# Editing a minibinder against a bacterial helix-turn-helix protein

Target, a bacterial DNA-binding HTH domain-containing protein: MKRRRSGVNSVVQEARTSPAAVAEDVLEKKLEDIATILSATETGKSRLYDDVLVMVDRILFRLALKRSNHVKSAAAAYLGINRNTFNNKMVKLGIDNHEQ

Starting binder, 75 residues: SEEEEEEEAAELGVSLEEYRARKARARRLILKIYPRWMREAEGYGKHPSPEIRAIAAAIFAFAFALMGNIWKRLQ

Computed backbone of the complex, before any changes:
């Protein structure tokens, strides 16, 4: 007799199987909490979308430059975006390619 | 300052009292949520996978930065 009494654990195990899945789950839950906080102010206009995107863009661009030894074409390739798009966003975000 | 709050309340079309009540509600939510975030971040810091520890730490650092910006706006 070798019985499998599973079912519940399979759902939990799927939620914890990869770093990418963990990252998405944690981020979604934190953004949900932020949205709840912003809704309490009832400002009528949320800045959630803009605040998050600007912060994410800065982080990704600085990371790509660091990983690519500050070679812009390699950093753009690292992110999977066109070099002209990369350059335009660097200017818009105010990122210095020699920033440490 | 009370003068800055009066201007902000007027821009929203609400009384100063209602404006302050909205900010107070948001501050109370932050104070309730923040300890939960701390416990969750500490829990991920004990995860056996180094890769999951690293990614969770980065996401929590980002999330805390967002909350801090909102907190500053609420004074």
């Amino acid at each position: 007799m070798k019985r499998r009494r599973s079912g519940v654990n399979s759902v939990v195990q799927e939620a914890r199987t990869s770093p990418a899945a963990v990252a998405e789950d944690v981020l979604e839950k934190k953004l949900e909490d932020i949205a709840t906080i912003l809704s309490a102010t009832e400002t009528g206009k949320s800045r959630l979308y803009d605040d998050v995107l600007v912060m994410v863009d800065r982080i990704l661009f600085r990371l790509a430059l660091k990983r690519s030894n500050h070679v812009k074409s390699a950093a753009a390739a690292y992110l999977g975006i066109n070099r002209n798009t990369f350059n335009n966003k660097m200017v818009k975000l105010g990122i210095d390619n020699h920033e440490q | 300052s009370e003068e800055e709050e009066e201007e902000e309340a007027a821009e929203l079309g609400v009384s100063l009292e209602e404006y302050r009540a909205r900010k107070a509600r948001a501050r109370r939510l932050i104070l309730k949520i923040y300890p939960r975030w701390m416990r969750e971040a500490e829990g991920y810091g004990k995860h056996p996978s180094p890769e999951i520890r690293a990614i969770a730490a980065a996401i929590f650092a980002f999330a805390f930065a967002l909350m801090g910006n909102i907190w500053k706006r609420l004074q």

The site was largely helical. The binder's second helix ran along target Val22 to Thr41, while its third reached from target Pro19 across to Met55 and Val56. Target Lys30, Asp33, Arg47 and Asp51 added charge to this mostly hydrophobic surface.

All structures and binding effects here were computed, not measured. Each trial was compared with the baseline, the best design so far. Residues are the binder's unless assigned to the target.

## Trial 1

With Arg25→Trp, Ile30→Thr, Trp37→Tyr and Arg73→Glu, predicted binding deteriorated sharply. No reliable complex emerged. Trp37 had lain against target Lys30, Asp33 and Ile34, hydrogen-bonding to the aspartate, and Arg73 had formed a salt bridge with target Asp51. A smaller ring and a reversed charge could each have hurt.

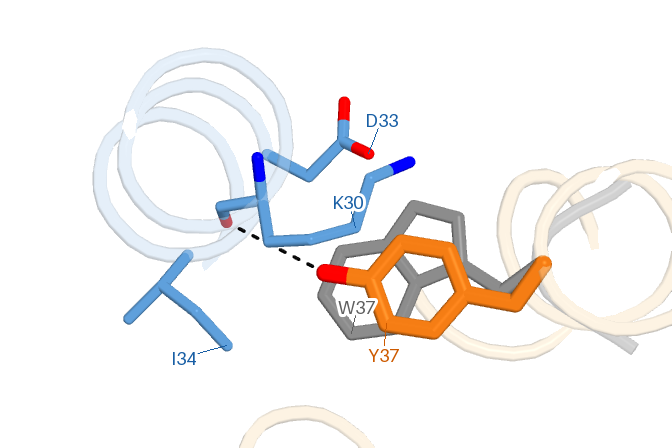
Trp37→Tyr beside target Lys30, Asp33 and Ile34, with the old side chain gray, the new orange and target residues blue. These views use one predicted model apiece and draw its polar contacts as dashes; the text goes by what most predictions agree on, which may be fewer bonds.

## Trial 2

Taking on Arg25→Trp, Glu51→Tyr, Phe62→His and Asn69→Tyr brought a large predicted loss of binding. The binder's placement became uncertain. Phe62 had covered target Leu27, Met55, Val56 and Ile59, a greasy patch that polar histidine would plausibly suit less well.

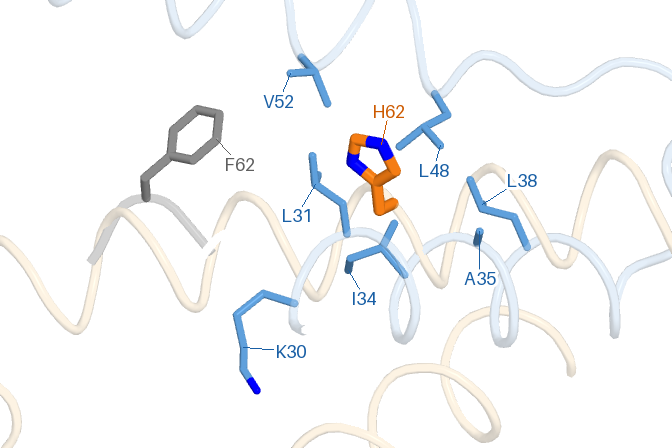
Phe62→His, overlaid on the earlier pose, near target Leu31, Ile34 and Val52.

## Trial 3

Ala26→Glu, Ile55→Asn, Phe62→Leu and Met67→Gly were flagged for a large predicted affinity loss. Leu62 only grazed target Leu27, giving up the phenyl ring's broad coverage. Glu26 and Asn55 put polar groups against nonpolar target Ile37 and Ala23, and glycine may have weakened the third helix. New hydrogen bonds from Arg22 to the target backbone apparently could not compensate.

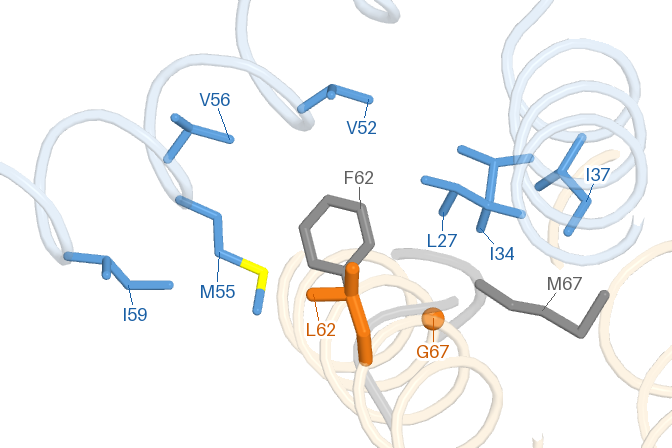
Phe62→Leu and Met67→Gly with target Leu27, Ile34, Ile37 and Met55.

## Trial 4

The sequence containing Ala26→Leu, Ile33→Ala, Phe62→Tyr and Ala65→Pro was predicted to bind far more loosely. Without a dependable structure, the causes remained conjectural. Alanine would shorten Ile33's reach toward target Asp33 and Ile37, while proline, lacking a backbone NH, could disrupt the helix where Ala65 had met target Met55.

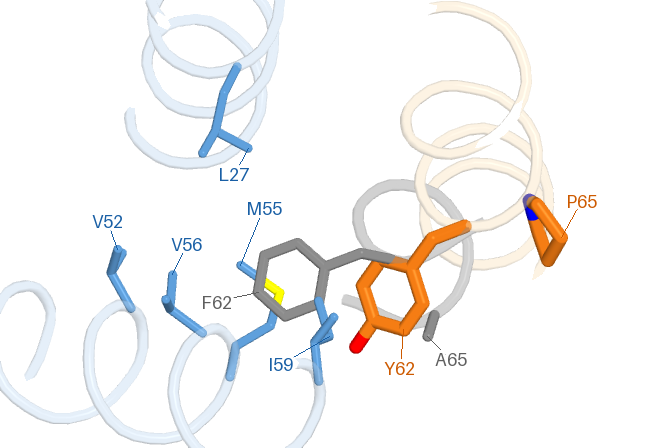
Phe62→Tyr and Ala65→Pro near target Leu27, Met55 and Val56.

## Trial 5

For the variant with Leu12→Val, Arg22→Glu, Arg25→Glu and Glu51→Tyr, predicted binding improved. Val12 settled against target Thr43. Glu22 kept the contact with target Thr41 and hydrogen-bonded to the backbone of target Glu42, despite their like charges. Glu25 rested on target Ala40 without the former hydrogen bond, and Tyr51 only brushed target Pro19. These mixed changes did not clearly explain the gain. All four edits entered the baseline.

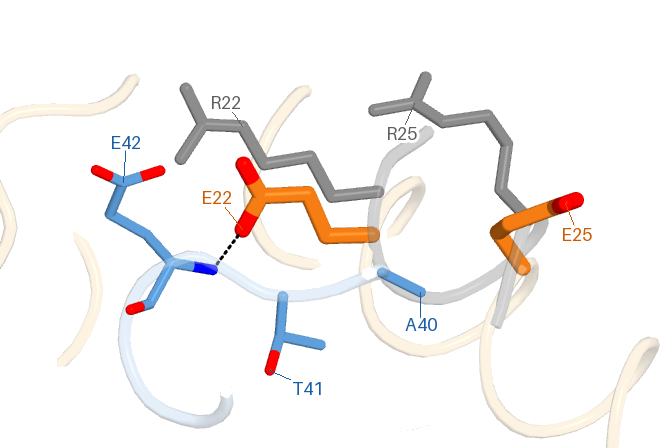
Arg22→Glu and Arg25→Glu beside target Ala40, Thr41 and Glu42.

## Trial 6

Adopting Glu22→Ser, Glu40→Phe, Tyr44→Phe and Ala65→Pro weakened predicted binding greatly. Phe40 could not replace the salt bridge to target Lys30, and Ser22 lost the backbone hydrogen bond. Phe44 retained target Val26 but not Val22, while Pro65 lost target Met55. The damage may have accumulated across both helices.

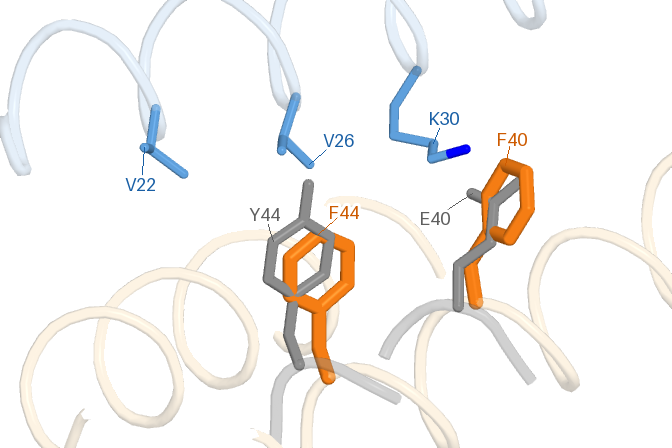
Tyr44→Phe and Glu40→Phe with target Val22, Val26 and Lys30.

## Trial 7

Glu25→Met, Ala26→Met, Phe62→Trp and Ala65→Trp signalled a steep drop in computed affinity. No trustworthy pose was found. Phe62 and Ala65 had both touched target Met55, so two tryptophans a helical turn apart may have crowded that surface.

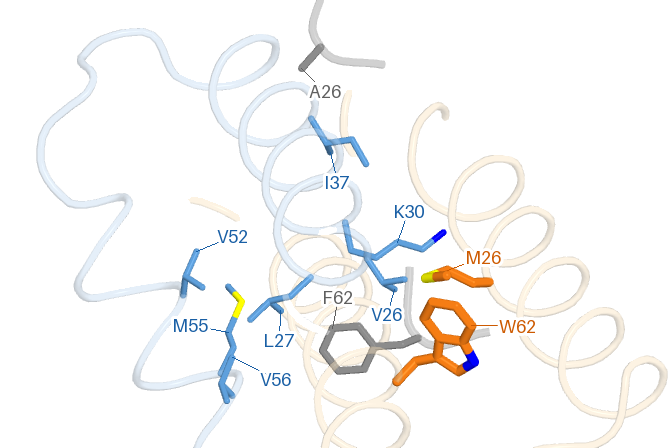
Phe62→Trp and Ala26→Met with target Leu27, Ile37, Met55 and Val56.

## Trial 8

The sequence carrying Glu22→Arg, Ala26→Phe, Leu31→Lys and Ala56→Val was predicted to bind more tightly. Where Ala26 had scarcely reached the target, Phe26 lay against its Ile37 and Thr41. Val56 made a new contact with target Val26. Both plausibly filled spare room with nonpolar surface. Arg22 kept target Thr41, shedding both the hydrogen bond and the like-charge pairing, while Lys31 made no lasting contact. This set became the baseline.

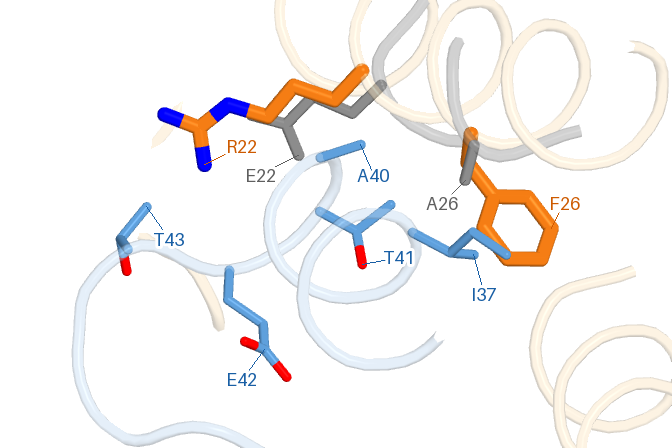
Glu22→Arg and Ala26→Phe beside target Ile37, Thr41 and Glu42.

## Trial 9

With Val12→Leu, Glu25→Arg, Arg28→Lys and Tyr51→Glu, binding was expected to deteriorate. Arg25 loosened the contact with target Ala40, Glu51 still met target Pro19, and Leu12 and Lys28 made little or no contact. Elsewhere, Leu29 lost target Thr36 and Ile70 lost target Ile34. Three edits reversed trial 5, suggesting that at least one of those earlier changes had helped.

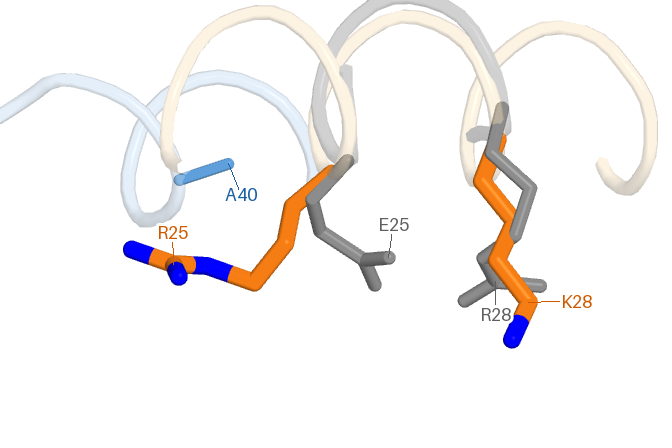
Glu25→Arg and Arg28→Lys, shown with target Ala40.

## Trial 10

Introducing Arg22→Ile, Lys23→Trp, Phe26→Met and Arg36→Ser caused a major loss of modelled binding. The complex could not be placed with confidence. Serine could not reproduce Arg36's salt bridge with target Asp33, and flexible methionine may have covered target Ile37 and Thr41 less well than the ring had.

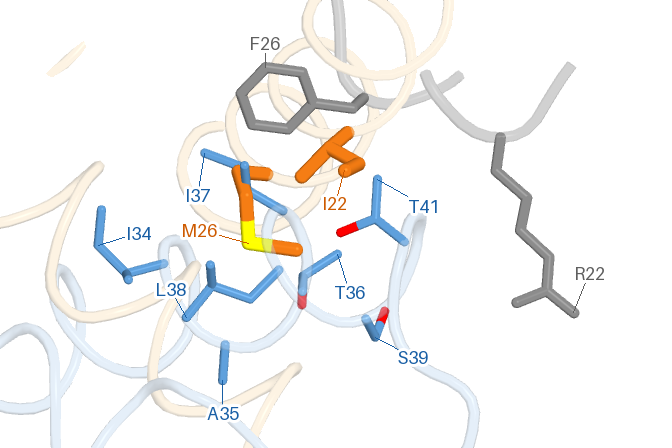
Arg22→Ile and Phe26→Met, overlaid on the earlier pose, near target Ile37, Leu38 and Thr41.

## Trial 11

Phe26→Tyr, Ile33→Met, Ile59→Met and Phe62→Trp were flagged for much lower predicted affinity. Tyr26 and Met33 kept their predecessors' partners, but Met59 lost target Val26. Trp62 traded target Val56 for target Leu31 and Val52, while Ala65 came off target Met55. Shape therefore seemed to matter even when side chains stayed largely hydrophobic.

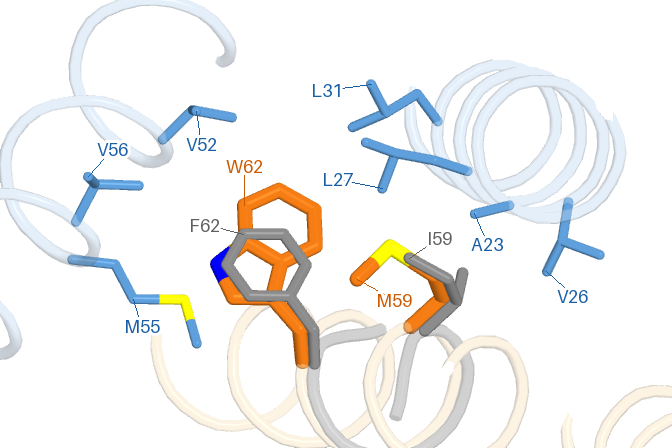
Phe62→Trp and Ile59→Met among target Val26, Leu27, Leu31, Val52 and Met55.

## Trial 12

The sequence with Ala9→Glu, Phe26→Ala, Arg39→Lys and Val56→Ala bound far more loosely in the prediction. Ala26 only skimmed target Ile37, Ala40 and Thr41, and Ala56 no longer reached target Val26. Phe62 and Ala65 also lost target Met55. Since positions 9 and 39 stayed off the interface, removing the bulk added in trial 8 was the likelier cause.

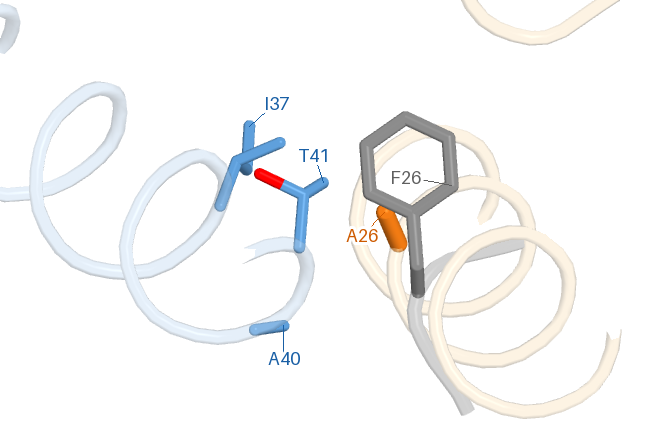
Phe26→Ala beside target Ile37, Ala40 and Thr41.

## Trial 13

For the Ile30→Lys, Glu40→Leu, Ile59→Thr and Arg73→Asn variant, expected binding fell drastically. No credible pose remained. The edits removed the charges that had paired with target Lys30 and Asp51. They also made two hydrophobic contacts more polar: Ile30's with target Ile37, and Ile59's with target Ala23, Val26 and Leu27.

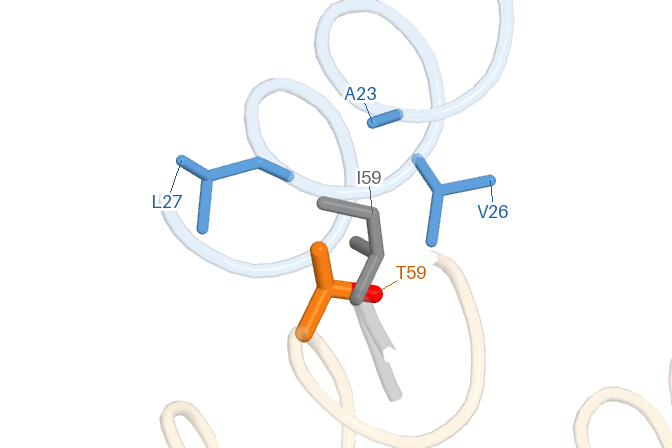
Ile59→Thr near target Ala23, Val26 and Leu27.

## Trial 14

Giving the binder Ile55→Leu, Ala65→Gly, Leu66→Arg and Arg73→Asp produced a severe predicted loss of binding. Its position was again unresolved. Leu66 had nestled among target Ile34, Asp51, Val52 and Met55, where burying arginine could be costly despite the nearby acid. Asp73 would be expected to repel that same aspartate.

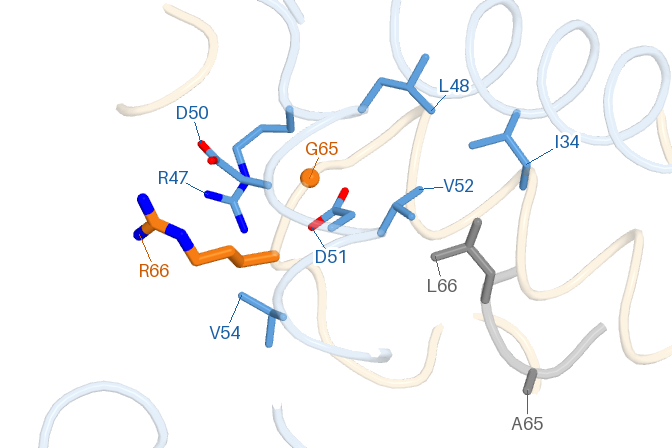
Leu66→Arg and Ala65→Gly, overlaid on the earlier pose, near target Ile34, Asp51 and Val52.

## Trial 15

Val14→Glu, Phe26→Ala, Ala57→Lys and Ala58→Ile pointed to lower computed affinity. Ala26 again left target Ile37 and Thr41 thinly covered. Glu14 grazed target Thr43, and Lys57 and Ile58 found no stable partner. The setback was milder than in trial 12, consistent with a benefit from retaining Val56, though the accompanying edits differed.

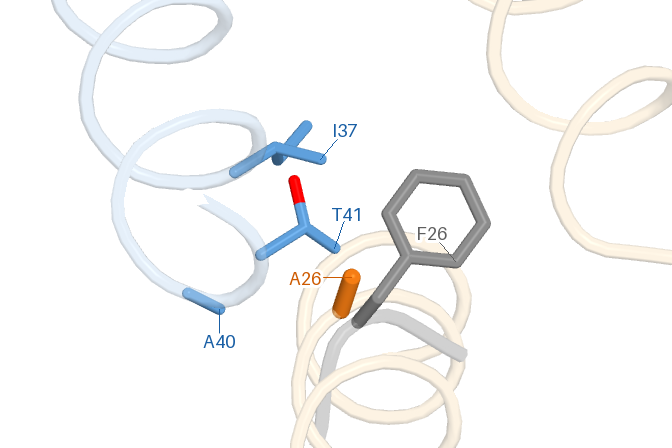
Phe26→Ala with target Ile37, Ala40 and Thr41.

## Trial 16

The sequence containing Phe26→Tyr, Tyr51→Lys, Phe62→Met and Ile70→Arg was modelled as binding much more loosely. Tyr26 and Lys51 kept the same partners, but Met62 held only target Met55, losing target Leu27 and Val56. Arg70 gained a salt bridge to target Glu42 while giving up target Ile34 and Asp51. The new ion pair seemingly could not repay the lost packing.

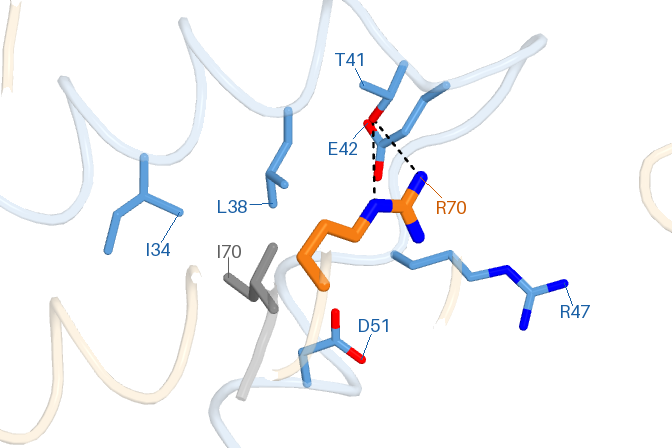
Ile70→Arg among target Ile34, Leu38, Glu42 and Asp51.

## The final design

The best design came from trial 8, with a confidently modelled interface and far better predicted binding than the start. It carried Leu12→Val, Arg25→Glu, Ala26→Phe, Leu31→Lys, Glu51→Tyr and Ala56→Val.

Final sequence: SEEEEEEEAAEVGVSLEEYRARKAEFRRLIKKIYPRWMREAEGYGKHPSPYIRAIVAAIFAFAFALMGNIWKRLQ

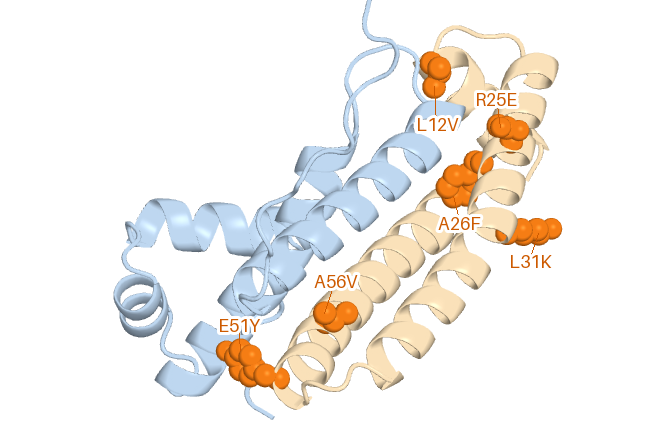
The final complex, target pale blue and binder pale orange, with side chains that differ from the start as orange spheres.

## What the target wants

Because edits always came in groups, single-position preferences remain inferences. The predictions favored a closely fitted hydrophobic face. On the second helix, that meant Phe26, Leu29, Ile30 and Ile33 around target Ile37, with Trp37 against target Lys30, Asp33 and Ile34. On the third, it meant branched Ile55, Val56 and Ile59 along target Ala23 to Leu27, Phe62 and small Ala65 at target Met55, and Leu66 and Ile70 by target Ile34. Every variant that replaced Phe62 fared far worse.

The favored designs also kept complementary charges: Arg36 for target Asp33, Glu40 for target Lys30 and Arg73 for target Asp51. Val12, Glu25 and Tyr51 were favored as a group at the edges.

The predictions argued against breaking those salt bridges, shrinking Phe26, putting polar or charged groups into the hydrophobic face, and placing proline, glycine or tryptophan at position 65. Added bulk appeared most useful at positions 26 and 56, where alanine had left room beside nonpolar target surface.